The target was a type II bacterial toxin-antitoxin system ParE-like toxin domain-containing protein from Clostridia.

Target sequence, possibly a single domain: MLEYKVSPRAEKYFKKIKDSALKNKFKNAIKEIRKNPYIGKPKKGNLKGILGYDFRYNNTVYEIAYEIIEINGEVVIIILAGTRENFYKELEKYINKL

Starting nanobody, numbered sequentially along the chain: QVQLVESGGGLAQAGGSLRLSCAASGRTSGIFAMAWFRQPPGKEREFVAAGIFISGVTYYADSVKGRFTISRDNAKNTVYLQMNSLKPEDTAVYYCAAYDPDEYTRIIRPEYWGQGTQVTVSS

All structures and outcomes here were predicted by computer, and none was measured in an experiment.

The first mutant, D102S, replaced an aspartate in the binder's CDR3 loop that only grazed target Lys48 and Gly49. The prediction was that it probably left the binder holding on just as tightly. Serine grazed the same residues, suggesting that the charge mattered little here. The starting nanobody remained the working design.

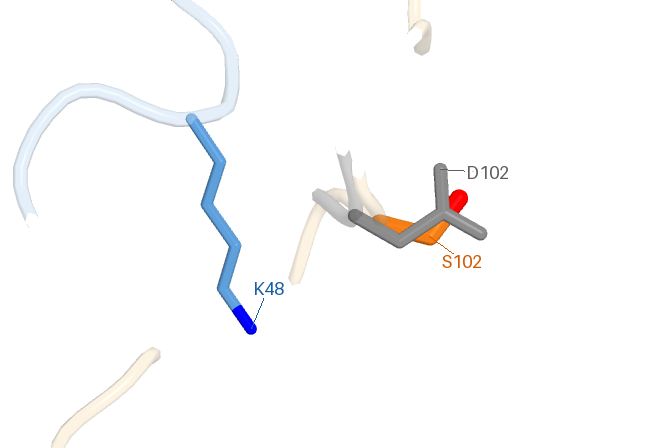
D102S near target Lys48, with the old side chain in gray, the new one in orange and the target in blue. Throughout, dashed lines are the polar contacts of just the one model drawn; some don't hold up in repeat predictions, and the text doesn't count them.

D100V changed another CDR3 aspartate, one with no consistent target contact. When it was modeled, the complex was stabilized, and the mutant became the working design. Valine made no lasting contact either, but binder Ala50 now met target Ile71 and binder Pro101 met target Lys48, while contacts with target Lys44 and Gly40 disappeared. The benefit was probably indirect, perhaps through the shape of the loop.

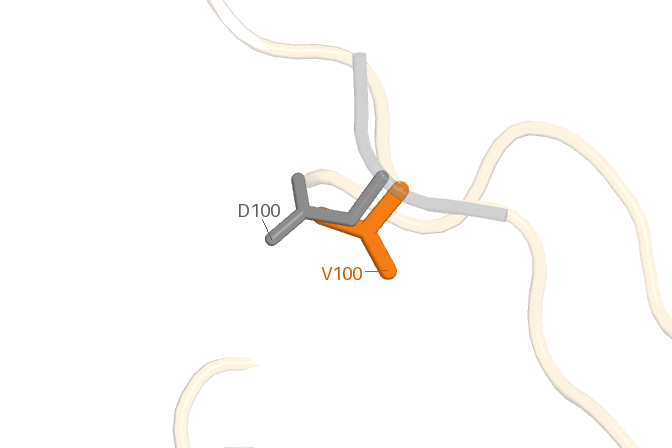
D100V, with no target residue close enough to draw.

R106N replaced a CDR3 arginine that rested against target Tyr38 and Pro42. For this variant, predicted affinity rose, and the substitution was kept. Asparagine only brushed target Pro42, Gly49 and Ile68, but new hydrogen bonds linked the binder's Thr105 backbone to target Tyr38 and binder Ser55 to target Glu67. Removing the long, charged side chain may have let the binder settle more comfortably.

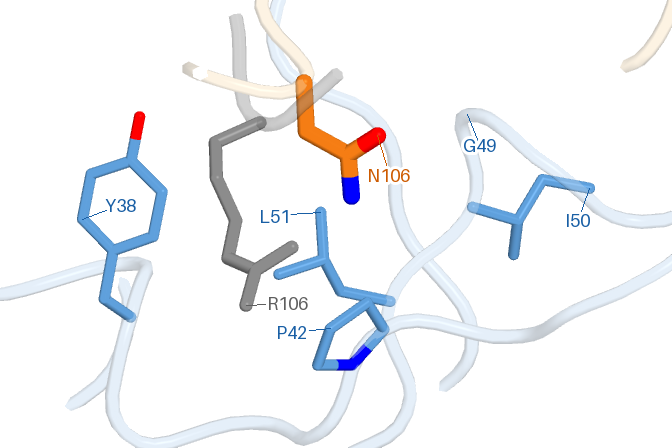
R106N with target Tyr38, Pro42, Gly49, Ile50 and Leu51.

S55L swapped that CDR2 serine, now bonded to target Glu67, for leucine. By the prediction, it probably left the binder attached far less tightly. Leucine reached target Ile79 but could not make the hydrogen bond, and binder Phe32 and Ile54 lost contact with the target loop from Lys48 to Ile50. Accommodating leucine may have pulled the binder away from that loop.

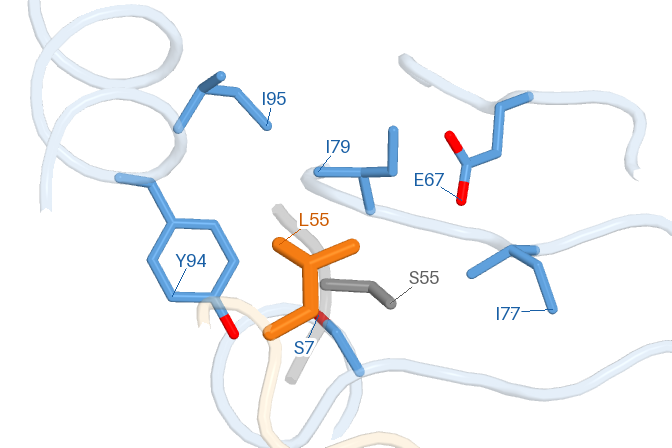
S55L with nearby target residues, including Glu67 and Ile79.

I52K put lysine in place of a CDR2 isoleucine nestled against target Ile69 and Ile77. The modeled complex was strongly destabilized. The binder adopted a different pose, with lysine touching target Tyr38 and forming a salt bridge to target Glu74. The original hydrophobic patch likely could not accommodate a buried charge.

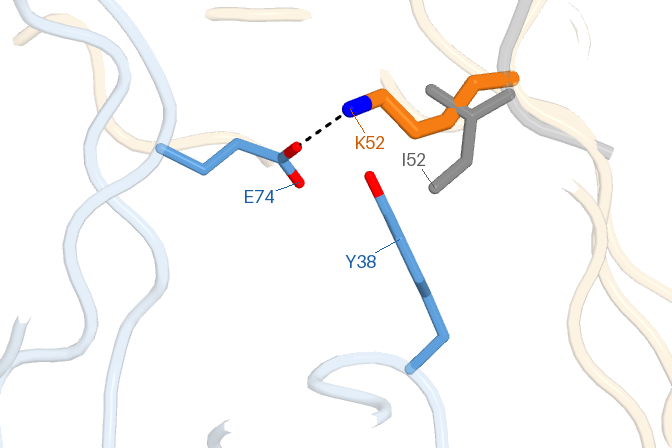
I52K with target Tyr38 and Glu74, the old binder overlaid on the new pose.

T58R changed a CDR2 threonine whose backbone hydrogen-bonded to target Lys5. Predicted affinity stayed about level, and the working design was unchanged. Arginine found no regular partner, so that bond apparently contributed little.

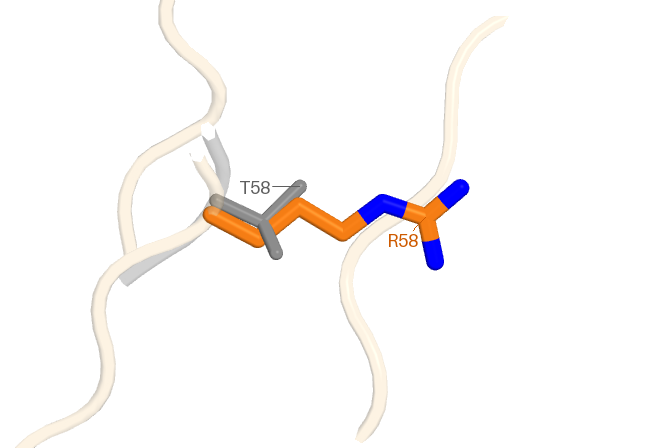
T58R, with no target residue near enough to show.

I108V shortened a CDR3 isoleucine that lay against target Glu67 and Ile69 and made backbone-to-backbone hydrogen bonds with target Ile68 and Glu70. The mutant was predicted to bind about as tightly and was not adopted. Valine retained the backbone bonds and touched target Ile68 and Ile69. Both side chains are beta-branched and suit an extended strand, which may explain the tolerance.

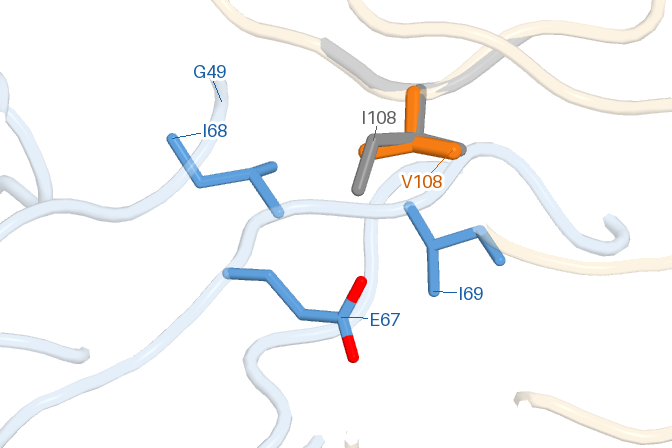
I108V with target Gly49, Glu67, Ile68 and Ile69.

S55W returned to the CDR2 serine bonded to target Glu67. When it was modeled, the complex was essentially unaffected, so serine stayed. Tryptophan gave up the bond but reached target Leu80, Phe87 and Leu91, perhaps offsetting contacts lost by binder Ile54. Neither bulk alone nor the missing hydrogen bond could therefore explain the leucine result.

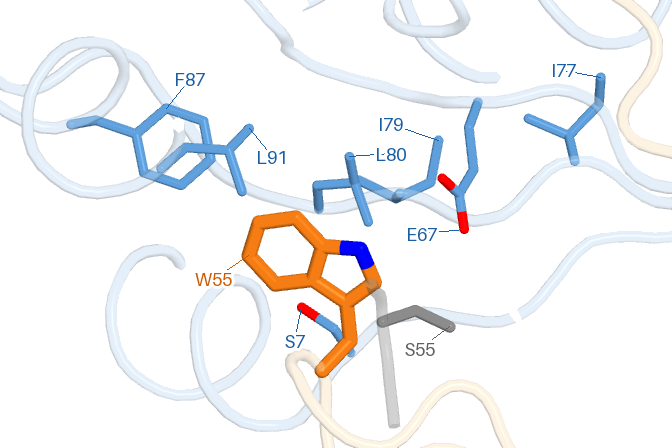
S55W with target residues including Glu67, Leu80, Phe87 and Leu91.

A50W enlarged a CDR2 alanine that just reached target Ile71. For this variant, computed affinity fell sharply. Tryptophan contacted target Ile69, Ile71 and Ile78, but binder Ile52 lost target Ile77 and binder Ile54 lost target Ile79. The large ring probably acted as a wedge between surfaces that already fitted.

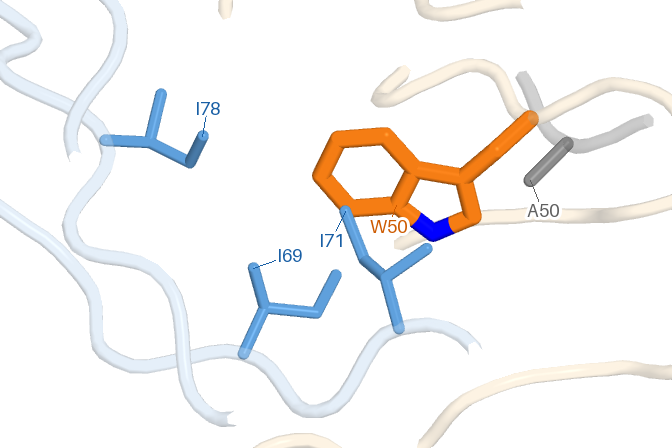
A50W with target Ile69, Ile71 and Ile78.

N106Q lengthened the CDR3 asparagine that skimmed target Pro42, Gly49 and Ile68. Modeling suggested that the binder held on just as tightly, and asparagine was retained. Glutamine leaned on target Pro42 and hydrogen-bonded to the Gly49 backbone, while binder Val57 lost target Ser7. Either neutral amide seemed to suit this spot.

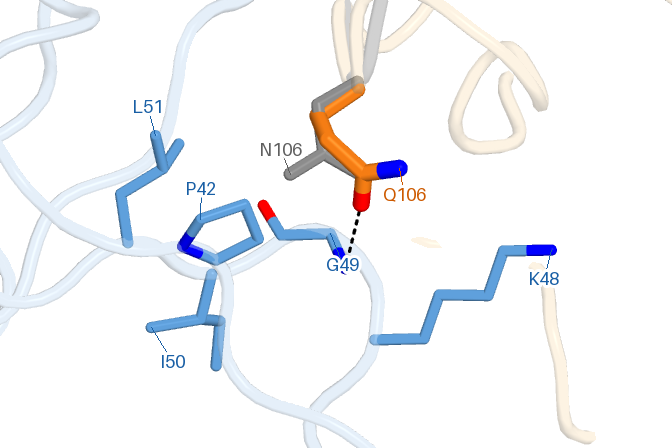
N106Q with target Pro42 and Lys48 through Leu51.

A33F added a ring to a CDR1 alanine in faint contact with target Ile69. The modeled complex was about as stable as before, and the substitution was set aside. Phenylalanine made fuller contact with that isoleucine, but binder Ile54 lost target Ile50 and Ile79, possibly canceling the gain.

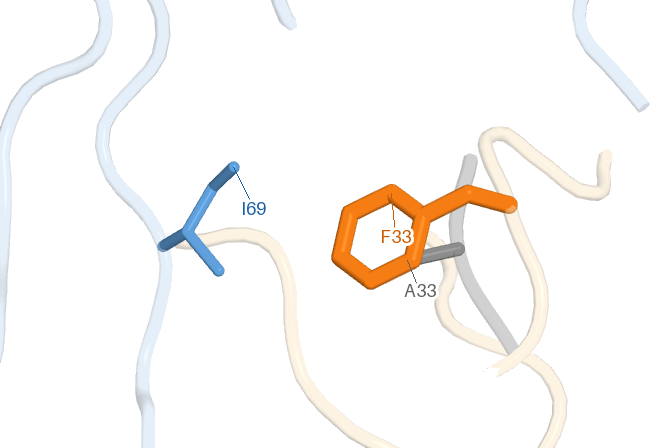
A33F beside target Ile69.

I108R introduced a charge at the CDR3 isoleucine that lay along the target strand from Glu67 to Glu70. Predicted affinity dropped steeply. Arginine formed a salt bridge with target Glu67 and a hydrogen bond to the Gly49 backbone, but the backbone bond to target Ile68 vanished. The new polar contacts apparently could not make up for disturbed strand pairing and lost packing by binder Phe32 and Ile54.

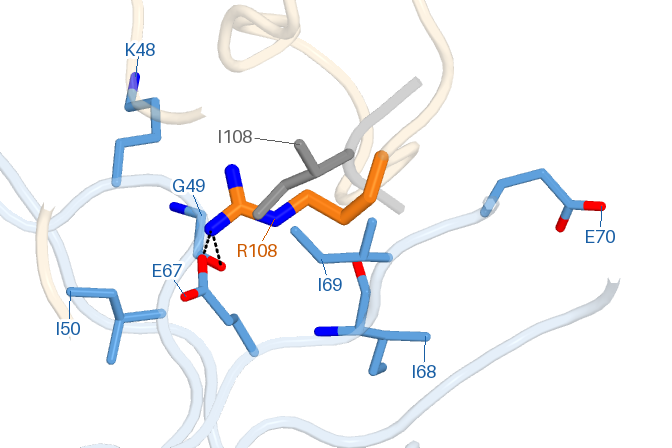
I108R with target Lys48 through Ile50 and Glu67 through Glu70.

P110R replaced a CDR3 proline that lightly touched target Glu70. According to the prediction, it probably loosened the binder's hold. Arginine made no persistent contact, and binder Thr105 lost its backbone bond to target Tyr38. Proline's rigidity may have helped hold the loop in shape.

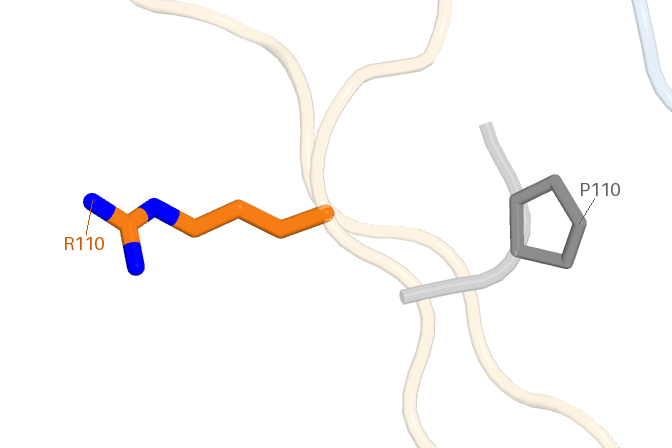
P110R, with the old binder overlaid on the new pose and no target residue close enough to draw.

I107P changed a CDR3 isoleucine that sat against target Ile68 and Glu74. When it was modeled, the complex was greatly destabilized. Proline touched target Ile68 and Val75, but the pose shifted, separating binder Ile52 from target Ile77. Proline restricts the backbone and likely distorted it just beside the strand-pairing Ile108.

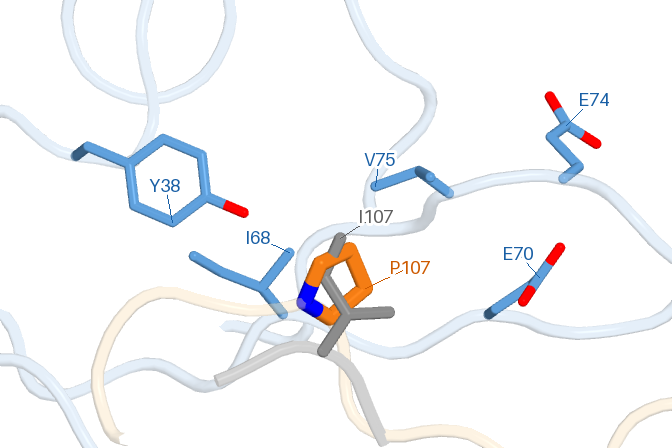
I107P with target Tyr38, Ile68, Glu70, Glu74 and Val75.

Y59R replaced a CDR2 tyrosine that hydrogen-bonded to target Glu3 and rested on target Lys5 and Ile71. For this variant, predicted affinity fell. Arginine formed a salt bridge with Glu3 but lost the packing, and its positive charge may have been unwelcome near target Lys5.

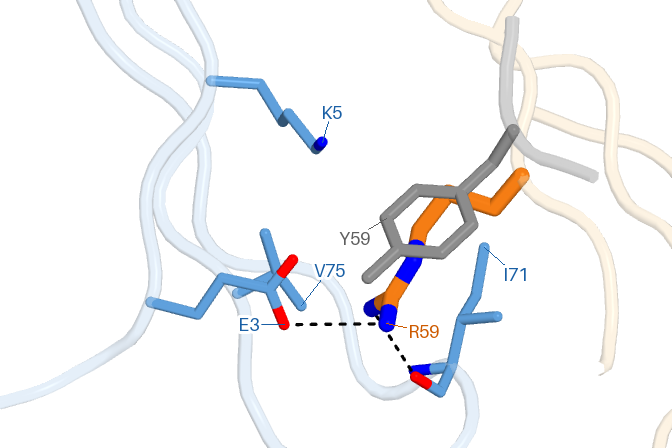
Y59R with target Glu3, Lys5, Ile71 and Val75.

Y59D put the opposite charge in place of the same tyrosine, beside target Glu3, Lys5 and Ile71. The binder was predicted to hold on about as tightly, so tyrosine stayed. Aspartate touched target Lys5 and formed a salt bridge with it. The ring thus seemed dispensable if its replacement still engaged that lysine.

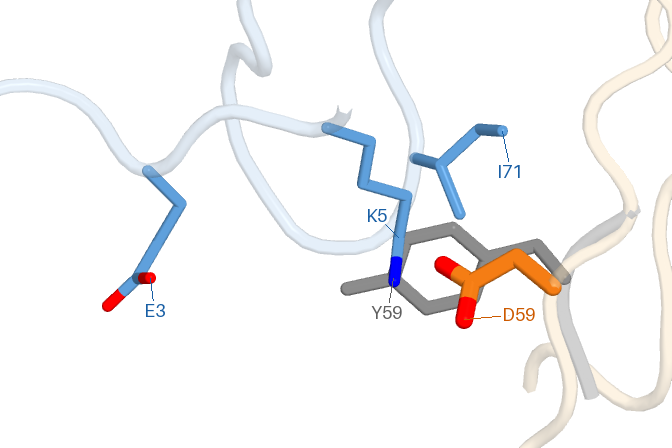
Y59D with target Glu3, Lys5 and Ile71.

F32R replaced a CDR1 phenylalanine lying against target Lys48 and Gly49. The modeled complex was stabilized, and the substitution joined the working design. Arginine hydrogen-bonded to the backbone of target Asn46 and Lys48, although binder Ser55 lost its bond to target Glu67. The carbonyls of this target loop probably suited a long hydrogen-bond donor better than a nonpolar ring.

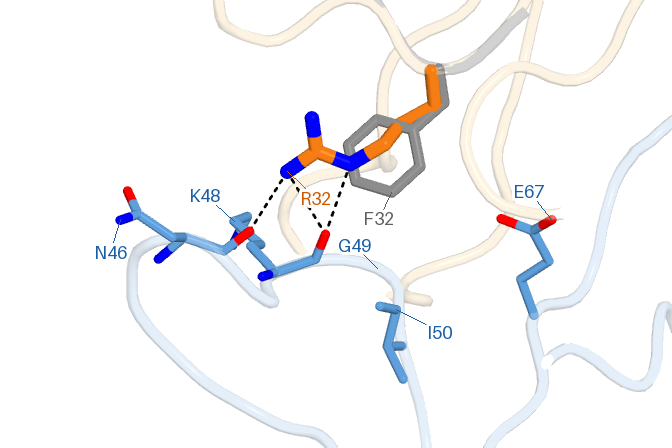
F32R with target Asn46, Lys48, Gly49, Ile50 and Glu67.

Y99R changed a CDR3 tyrosine that pressed against target Ile69. Computed affinity fell far below that of the working design. Arginine bonded to the backbone of target Glu70 but gave up the Ile69 contact, and binder Lys76 lost target Leu98. A polar bond was likely a poor exchange for covering a hydrophobic side chain.

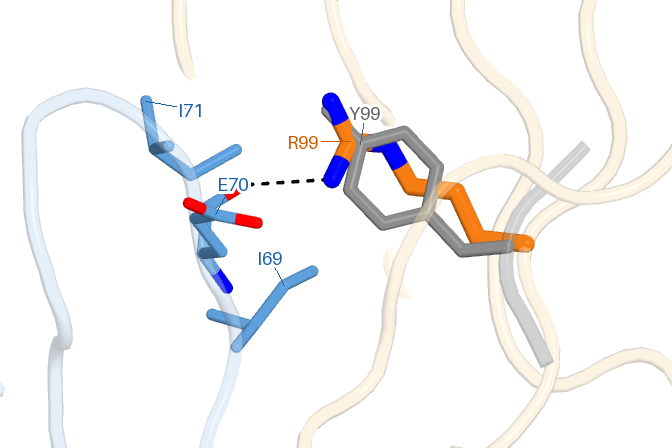
Y99R with target Ile69, Glu70 and Ile71.

I108G removed the CDR3 side chain that touched target Glu67 and Ile69. The prediction was that it probably left the binder less tightly bound. Glycine preserved the backbone bonds to target Ile68 and Glu70 but offered no side-chain packing, and binder Arg109 no longer rested against Glu70. Strand pairing alone seemed insufficient, and added flexibility may also have carried a cost.

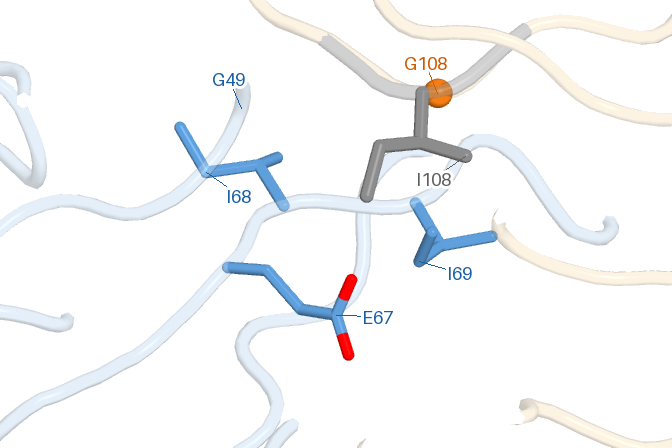
I108G with target Gly49, Glu67, Ile68 and Ile69.

The best design overall was F32R/D100V/R106N, which had a confidently modeled interface and was predicted to bind far better than the starting nanobody.

Final sequence: QVQLVESGGGLAQAGGSLRLSCAASGRTSGIRAMAWFRQPPGKEREFVAAGIFISGVTYYADSVKGRFTISRDNAKNTVYLQMNSLKPEDTAVYYCAAYVPDEYTNIIRPEYWGQGTQVTVSS

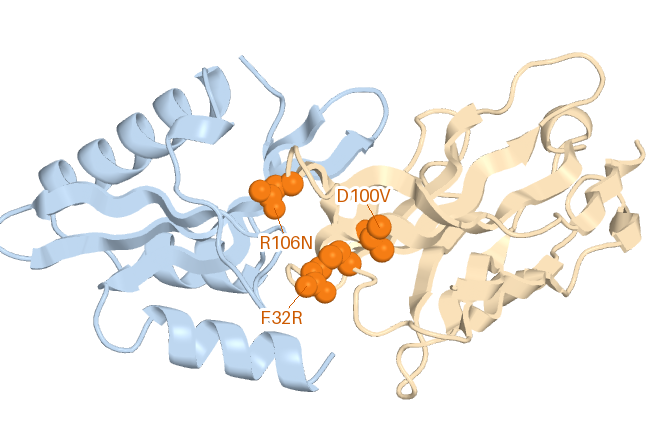
The final complex, with the target in pale blue, the binder in pale orange and the substituted side chains as orange spheres.

Taken together, the predictions favored a binder that paired with the target strand at Ile68 and Glu70 and covered the neighboring hydrophobic surface. That called for a branched hydrophobic residue at binder position 108, either isoleucine or valine, with Ile52 and Tyr99 against target Ile69. In the final model, binder Phe47, Ile54, Val57 and Ile107 extended the packing, and Arg109 formed a salt bridge with target Glu70. Around this core, the binder did best with arginine at 32 to reach the target's loop backbone, valine over aspartate at 100, a neutral amide at 106, and tyrosine or aspartate at 59 facing target Lys5.

The predictions argued against positive charges at binder positions 52, 59, 99 and 108, even when they brought new salt bridges or hydrogen bonds. They also disfavored tryptophan at 50 and leucine at 55, though tryptophan at 55 was tolerated. In CDR3, they favored leaving the backbone's character alone, avoiding proline at 107 and glycine at 108 and keeping the proline at 110.